An arginine stands out from a helix of the target, a STAS domain-containing protein from Archaea, with its positive charge beside a patch of leucines. The binder is a nanobody, numbered sequentially along its chain. Binding effects here are predictions from computed structures, and nothing is measured.

Target sequence: MEIKTIGDVKVAVIVPRFDSRTAEEVETAFTALIEKGTKRLLCDFSMTKYISSAGLRVLLSTAKKLQKSGGPLVLCSLSPNVREVFEIAGLTPLFTIYDSVGRALKDLEWKDNKTECRAKCIISSW

Starting nanobody: QVQLQESGGGLVQPGGSLRLSCAASGDISGLLVLGWYRQSPGKQRELVATIGDDGMRFHVYSVKGRFTISRENAKNAWYLQMNSLKPEDTGVYYCHAFNDDLQASWGQGTQVTVSS

A model of the two together, with the target as the first chain:
Amino acid sequence: MEIKTIGDVKVAVIVPRFDSRTAEEVETAFTALIEKGTKRLLCDFSMTKYISSAGLRVLLSTAKKLQKSGGPLVLCSLSPNVREVFEIAGLTPLFTIYDSVGRALKDLEWKDNKTECRAKCIISSW
Amino acid sequence: QVQLQESGGGLVQPGGSLRLSCAASGDISGLLVLGWYRQSPGKQRELVATIGDDGMRFHVYSVKGRFTISRENAKNAWYLQMNSLKPEDTGVYYCHAFNDDLQASWGQGTQVTVSS
Repeated sequence: MEIKTIGDVKVAVIVPRFDSRTAEEVETAFTALIEKGTKRLLCDFSMTKYISSAGLRVLLSTAKKLQKSGGPLVLCSLSPNVREVFEIAGLTPLFTIYDSVGRALKDLEWKDNKTECRAKCIISSW
Repeated sequence: QVQLQESGGGLVQPGGSLRLSCAASGDISGLLVLGWYRQSPGKQRELVATIGDDGMRFHVYSVKGRFTISRENAKNAWYLQMNSLKPEDTGVYYCHAFNDDLQASWGQGTQVTVSS
């Protein structure tokens, strides 16, 4: 899994199939980033065609860990099929979701990281 | 297939409280996300609150601080505690479950009416 650093944001390019076969690798990478102090994690789903419950569990676990350290888990570039899974599950509002990496990075820079929950996909208090 | 049954709805005055319950039966293994939705007449069903299997909770802004979702794993049940009820909370409340096969299940709904 490719991880890029843009300013203080870690951008993880999610694998094409985010399922039980890949979930442990992704979770291990995210946990390591968070333990090293990453507060701003952006998941780029532009290559992702499929997500299973195992992938969803990794995202939930990661979002909970980031909540403790200050920031929401941010997602972008969901395909229609993957987006539908989030909507059917009722998971969409648990994350901040953007159409593209560029939109996500612009908003993350504007908010100056931590003092806000402005995105429509995050309730103002959790 | 999981089967969901709501209870606890009714008529209440503004400022009152209700506690909705959802009981799950059948194939209850692999439930990943549990929730409550509501539907007012003439409107689409909307999310009210969810809880993940990791315990992470979400409440929509209009109910934050008034409603609380919770779950009781030993009873295969989850709840919506609704305090400080307002007339705009009136609607049919549905419990919702999402499982490891990416399938959603719905209850039949329970009416909540907030009226003087």

Initially, the nanobody's Asp53 and Asp100 both form salt bridges with that arginine, Arg57. Each round mutates the best design so far, called the parent sequence.

## Round 1: D54M

Under D54M, predicted binding is essentially unaffected. In CDR2, Asp54 touches target Leu60 and makes a backbone hydrogen bond to Lys64. Methionine loses that bond but lies against Leu60 and Ser61, perhaps an even exchange. The parent sequence stays.

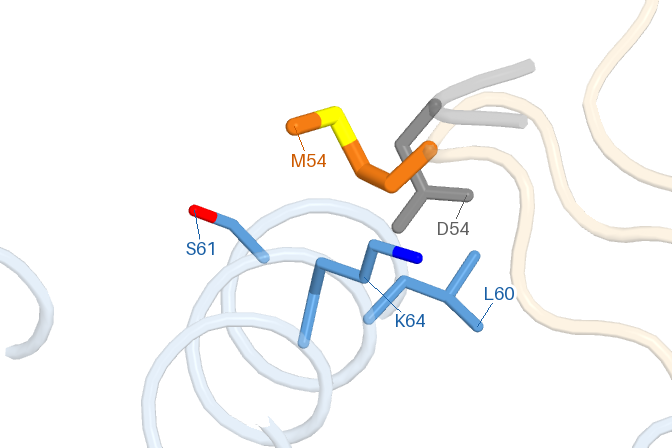
D54M beside target Leu60, Ser61 and Lys64, with the old side chain gray, the new one orange and the target's residues blue. Each close-up shows one of several predicted models, with close polar atoms joined by dashes; some don't hold up in repeat predictions, and the text doesn't count them.

## Round 2: L32I and L34I

It would seem that L32I with L34I leaves predicted affinity lower. CDR1's Leu32 spans target Ser53, Leu56 and Arg57, whereas isoleucine, branching nearer the backbone, reaches only Ser53. Position 34 has no steady contact before or after, but could affect the loop's shape. Either mutation may be responsible, and neither is kept.

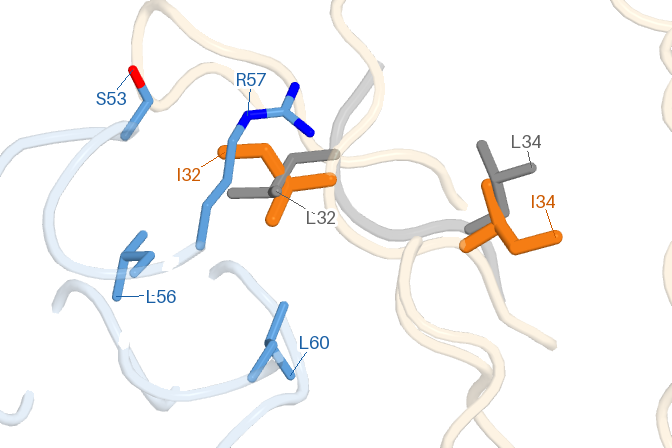
L32I and L34I with target Ser53, Leu56, Arg57 and Leu60.

## Round 3: D53Y

For the D53Y variant, predicted affinity improves. This CDR2 position gives up its salt bridge to target Arg57, and the tyrosine instead rests against Arg57 and Leu60 and hydrogen-bonds to the arginine's backbone. Covering the helix with a ring is probably worth more than the ion pair, especially as the nanobody's Asp100 still meets the charge. D53Y joins the parent sequence.

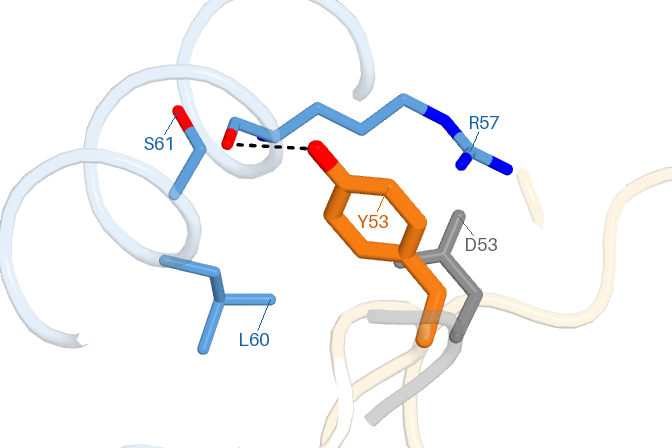
D53Y with target Arg57, Leu60 and Ser61.

## Round 4: L102W

Under L102W, binding is predicted to be far worse. CDR3's Leu102 touches target Ser53 and Val85, and tryptophan extends this to Ile51, Ser52 and Leu56. However, the nanobody's His96 loses its hydrogen bond to the target's Ile88 backbone and its contact with Ala89. The large ring may be pushing CDR3 out of position. Leucine stays.

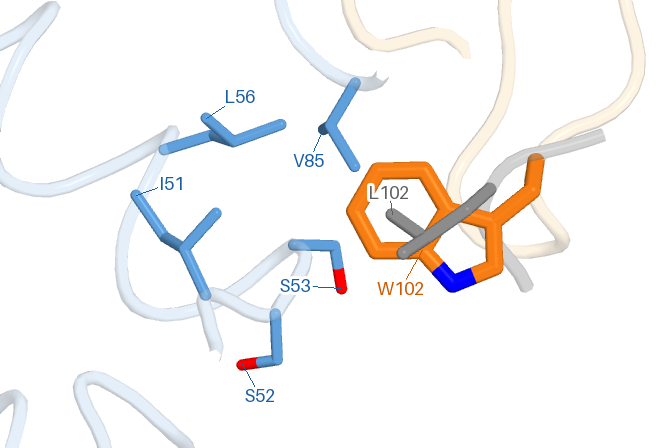
L102W with target Ile51, Ser52, Ser53, Leu56 and Val85.

## Round 5: G52R and D100Q

It would seem that G52R with D100Q leaves computed affinity about where it was. In CDR2, Gly52 only grazes target Leu60, while arginine contacts Leu60 and Leu94 and bonds to the Leu60 backbone. In CDR3, glutamine retains a backbone hydrogen bond to target Ser53 but forfeits the Arg57 salt bridge. Gains and losses may cancel, and the parent sequence is unchanged.

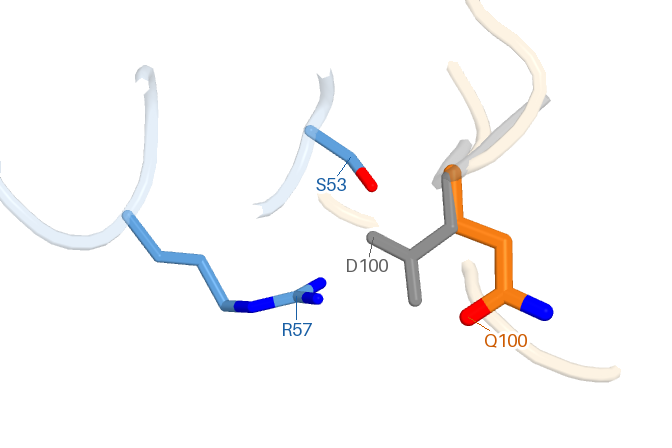
D100Q with target Ser53 and Arg57.

## Round 6: D54W

For the D54W variant, predicted affinity declines sharply. The parent's Asp54 sits against target Leu60 and Lys64, with hydrogen bonds to Ser61 and Lys64. The variant has no reliable modelled placement, so crowding by the rigid ring is only an inference. Aspartate stays.

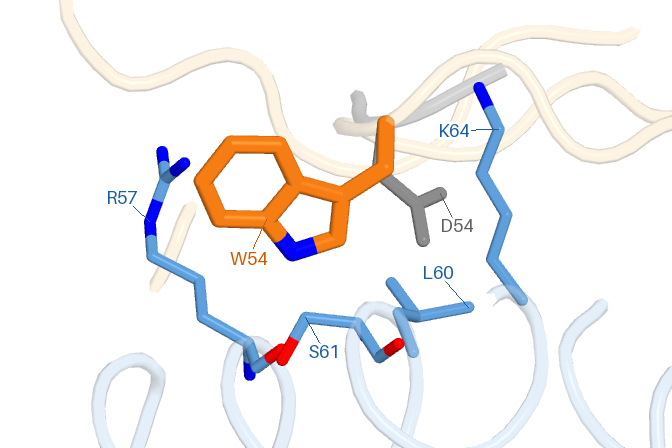
D54W laid onto the parent's pose, with target Arg57, Leu60, Ser61 and Lys64.

## Round 7: L32I and F58Y

Under L32I with F58Y, predicted binding hardly changes. Ile32 keeps target Ser53 but loses Leu56, Arg57 and Leu60. In CDR2, Tyr58 meets target Pro93 and Leu94 just as phenylalanine does. The nanobody's Asp100 gains a hydrogen bond to target Ser53, possibly offsetting the lost packing. The pair is not adopted.

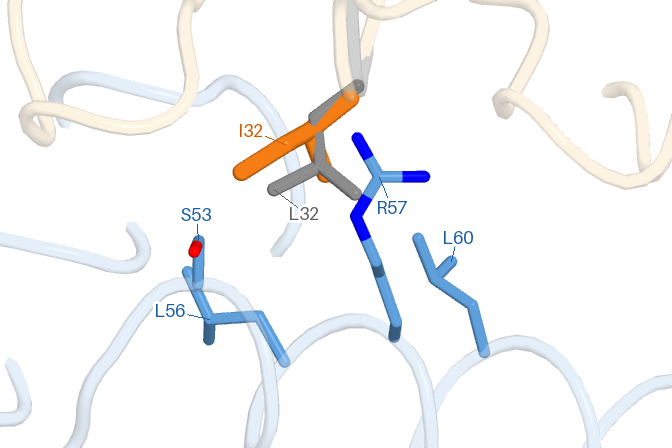
L32I with target Ser53, Leu56, Arg57 and Leu60.

## Round 8: F98Q

It would seem that F98Q leaves predicted affinity much lower. CDR3's Phe98 covers target Ile88 and Ala89. Glutamine still touches Ala89 and bonds to the Ile88 backbone, but the nanobody's His96 loses its own bond there, and contacts in CDR2 slip. A polar amide appears to be a poor substitute for a ring on this hydrophobic surface. Phenylalanine stays.

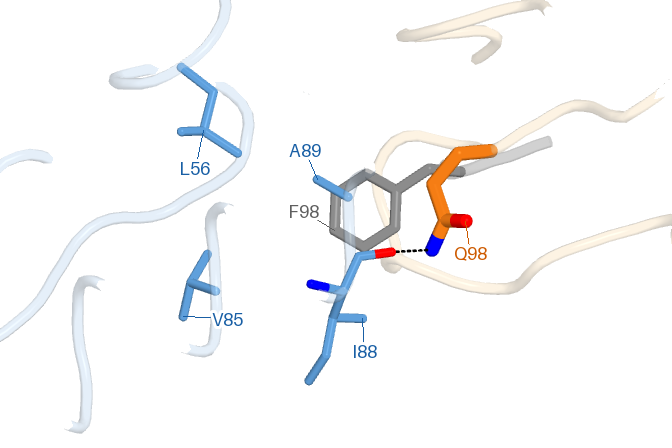
F98Q with target Leu56, Val85, Ile88 and Ala89.

## Round 9: D54H

For the D54H variant, computed affinity falls steeply. Histidine replaces the aspartate lying by target Leu60, Ser61 and Lys64, and no dependable complex emerges. Together with tryptophan, this suggests that rings fit here less readily than flexible methionine, although methionine was tried in an earlier parent. The mutation is dropped.

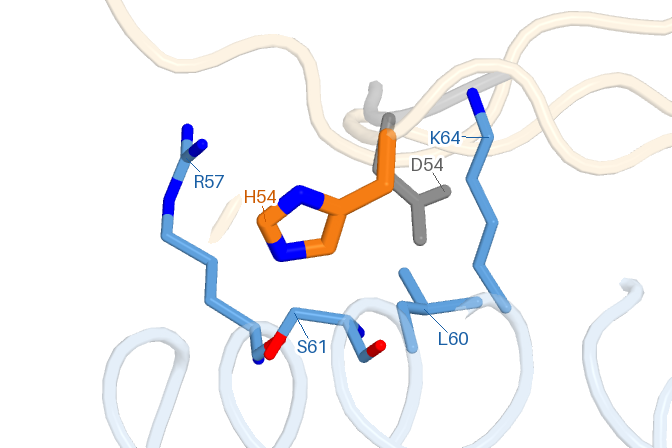
D54H laid onto the parent's pose, with target Arg57, Leu60, Ser61 and Lys64.

## Round 10: I28V and L32I

Under I28V with L32I, modelled binding is about the same. Position 28, in CDR1, makes no lasting contact as either residue. This time Ile32 retains target Ser53, Leu56 and Arg57, losing only Leu60, and the nanobody's Asp100 again bonds to Ser53. Isoleucine therefore seems tolerable in some settings. The parent sequence stands.

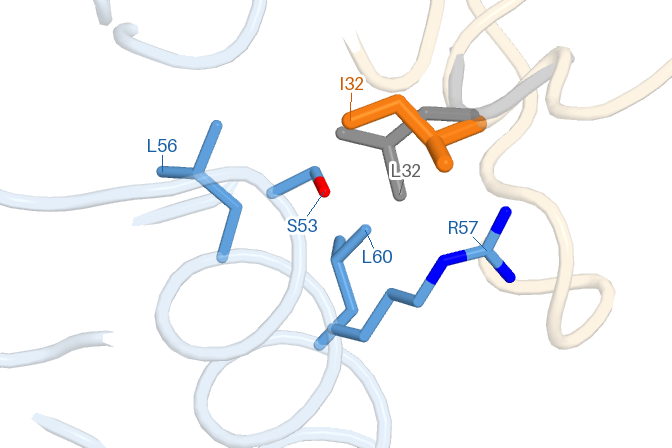
L32I with target Ser53, Leu56, Arg57 and Leu60.

## Round 11: Y53L and F98G

It would seem that Y53L with F98G leaves predicted affinity far lower. The pair removes both the ring over target Arg57 and Leu60 and the ring over Ile88 and Ala89. The variant cannot be placed with confidence, and the cost cannot be divided between the mutations. Both aromatic residues stay.

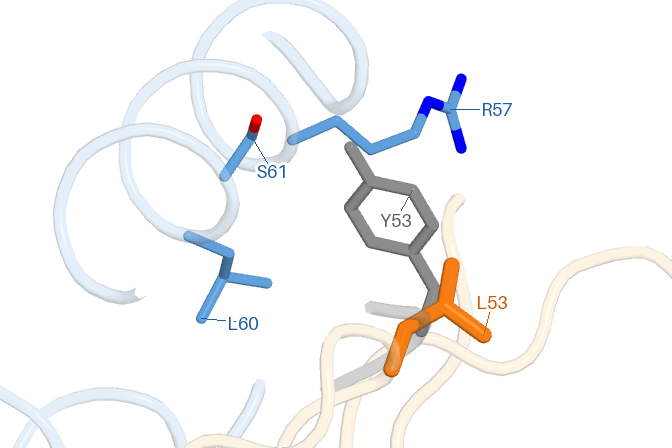
Y53L with target Arg57, Leu60 and Ser61.

## Round 12: G52T

For the G52T variant, predicted affinity rises. Glycine scarcely reaches target Leu60, whereas threonine sits against it. The nanobody's Phe98 also regains target Leu56, although Asp54 loses Leu60. A compact side chain plausibly fills a gap and steadies CDR2. G52T enters the parent sequence.

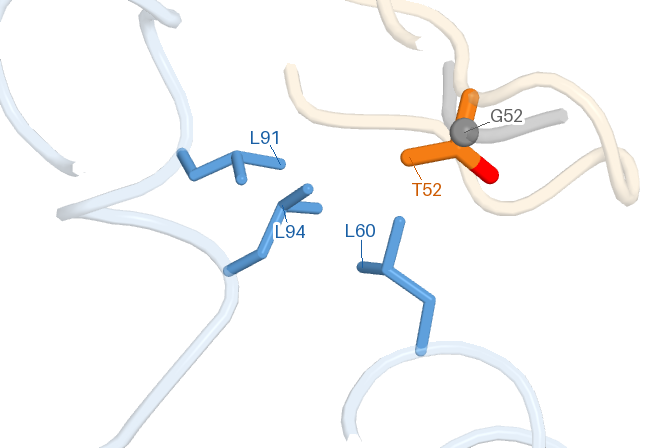
G52T with target Leu60, Leu91 and Leu94.

## Round 13: T50S

Under T50S, predicted binding is little affected. Thr50 of CDR2 contacts target Leu94, while serine, a methyl group smaller, merely brushes Gly90 and Leu94. That methyl apparently contributes little. Threonine is retained.

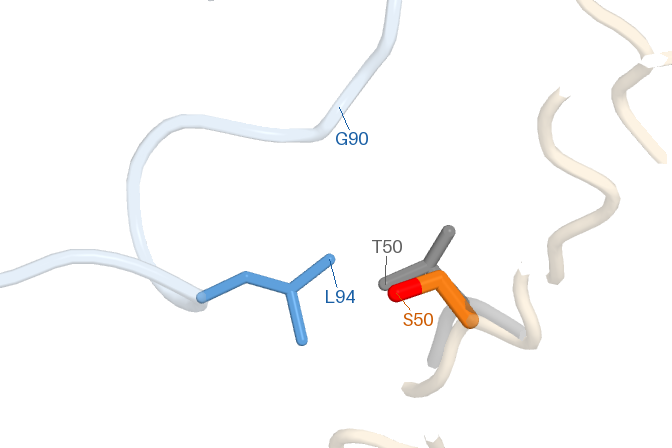
T50S with target Gly90 and Leu94.

## Round 14: D54N and F58Y

It would seem that D54N with F58Y leaves predicted affinity higher. Asn54 preserves the contact and backbone hydrogen bond with target Lys64, and adds packing against Leu60 and a bond to its backbone. Unlike a carboxylate, an amide can donate to a backbone carbonyl. Tyr58 keeps target Pro93 and Leu94. The new contacts point toward asparagine, but neither mutation is tested alone. Both are carried forward.

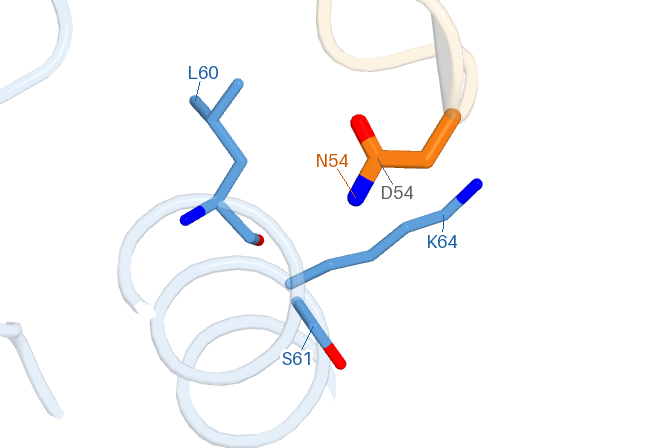
D54N with target Leu60, Ser61 and Lys64.

## Round 15: L102M

For the L102M variant, predicted affinity holds steady. Methionine touches target Ser52, Ser53 and Val85, just as leucine does. A flexible nonpolar chain of similar size seems to fit equally well. The parent sequence keeps leucine.

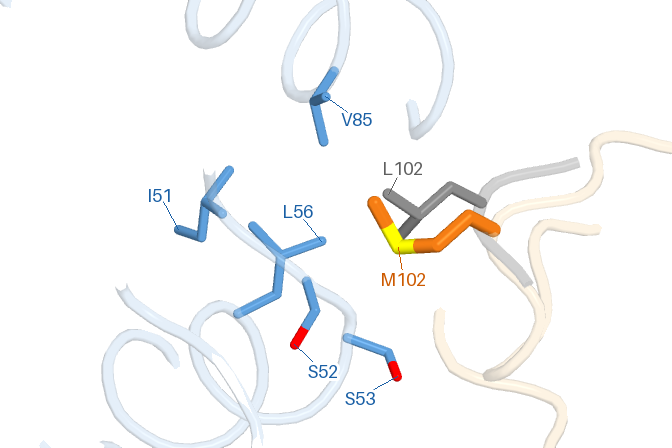
L102M with target Ile51, Ser52, Ser53, Leu56 and Val85.

## Round 16: N54H

Under N54H, binding is predicted to be worse. Histidine retains asparagine's interactions with target Leu60 and Lys64 and even adds a hydrogen bond to the Ser61 backbone. The contacts do not explain the decline, though it matches the earlier results for rings at this position. Asparagine stays.

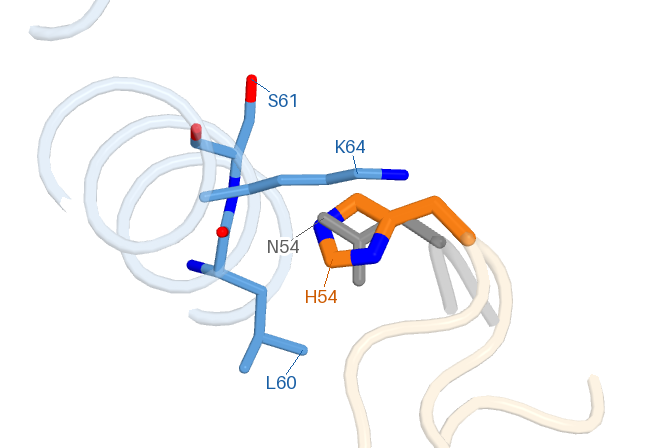
N54H with target Leu60, Ser61 and Lys64.

## Round 17: Y58I and L102Y

It would seem that Y58I with L102Y leaves computed affinity much lower. Ile58 still meets target Pro93 and Leu94. Tyr102 adds target Leu56 and hydrogen bonds to the backbone from Ile51 to Ser53, while the nanobody's Phe98 loses Leu56. As with tryptophan, a ring at 102 may disturb its neighbours, but Y58I could share the cost. Neither is kept.

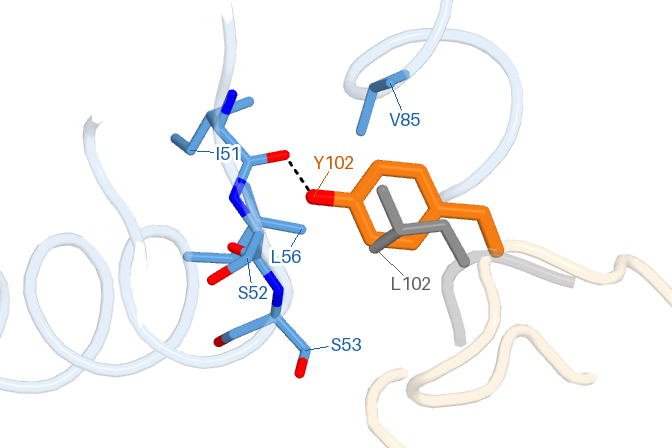
L102Y with target Ile51, Ser52, Ser53, Leu56 and Val85.

## Round 18: L32A and L102I

For the variant with L32A and L102I, predicted affinity declines. Leu32 lies across target Leu56, Arg57 and Leu60, whereas alanine only skims Arg57. Ile102 keeps target Ser52 and Val85 but loses Ser53. Thinner packing at either position could account for the result, and both leucines remain.

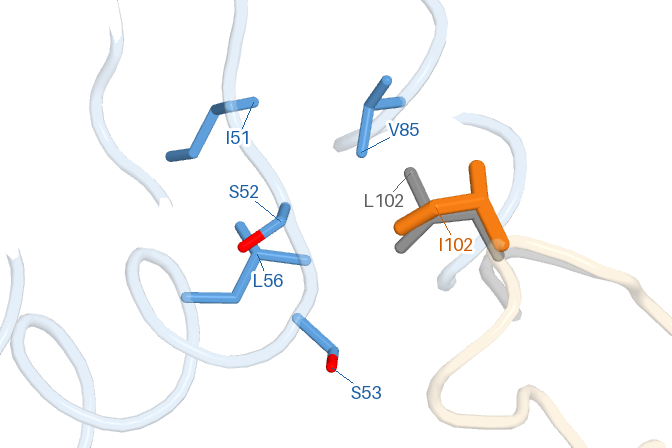
L102I with target Ile51, Ser52, Ser53, Leu56 and Val85.

## What the target favors

The best design comes from round 14 and carries G52T, D53Y, D54N and F58Y. It is predicted to bind far better than the starting nanobody, with a confidently modelled interface.

Final nanobody: QVQLQESGGGLVQPGGSLRLSCAASGDISGLLVLGWYRQSPGKQRELVATITYNGMRYHVYSVKGRFTISRENAKNAWYLQMNSLKPEDTGVYYCHAFNDDLQASWGQGTQVTVSS

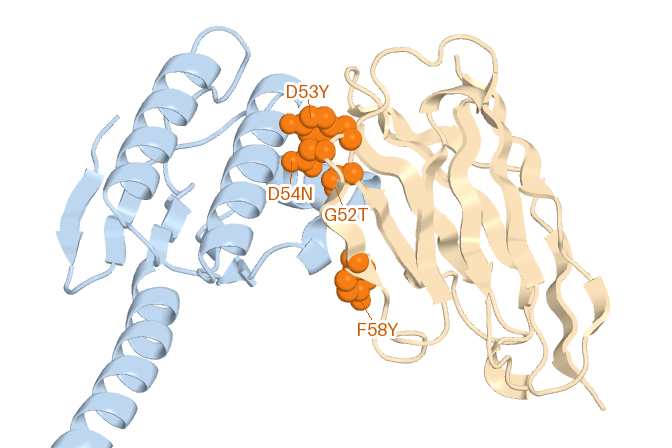
The final complex, with the target pale blue, the nanobody pale orange and side chains that differ from the start as orange spheres.

Along the target's Arg57 helix, the predictions favor close coverage supported by backbone hydrogen bonds. The nanobody does best with tyrosine at 53 over target Arg57 and Leu60, compact threonine at 52, and a non-aromatic residue at 54, where asparagine accompanies the best result. Leu32 adds hydrophobic cover, and Asp100 supplies the remaining salt bridge, although its separate value is untested.

Across the neighbouring surface, the predictions favor the nanobody's Phe98 against target Ile88 and Ala89, with His96 bonded to the Ile88 backbone. Phenylalanine or tyrosine at 58 covers target Pro93 and Leu94, and leucine or methionine at 102 suits target Val85.

They disfavor rings at nanobody positions 54 and 102, loss of the ring at 98, and trimming Leu32 while also altering Leu102. Extra contacts alone are a poor guide, since a bulky residue can touch more of this target while its neighbours lose their hold.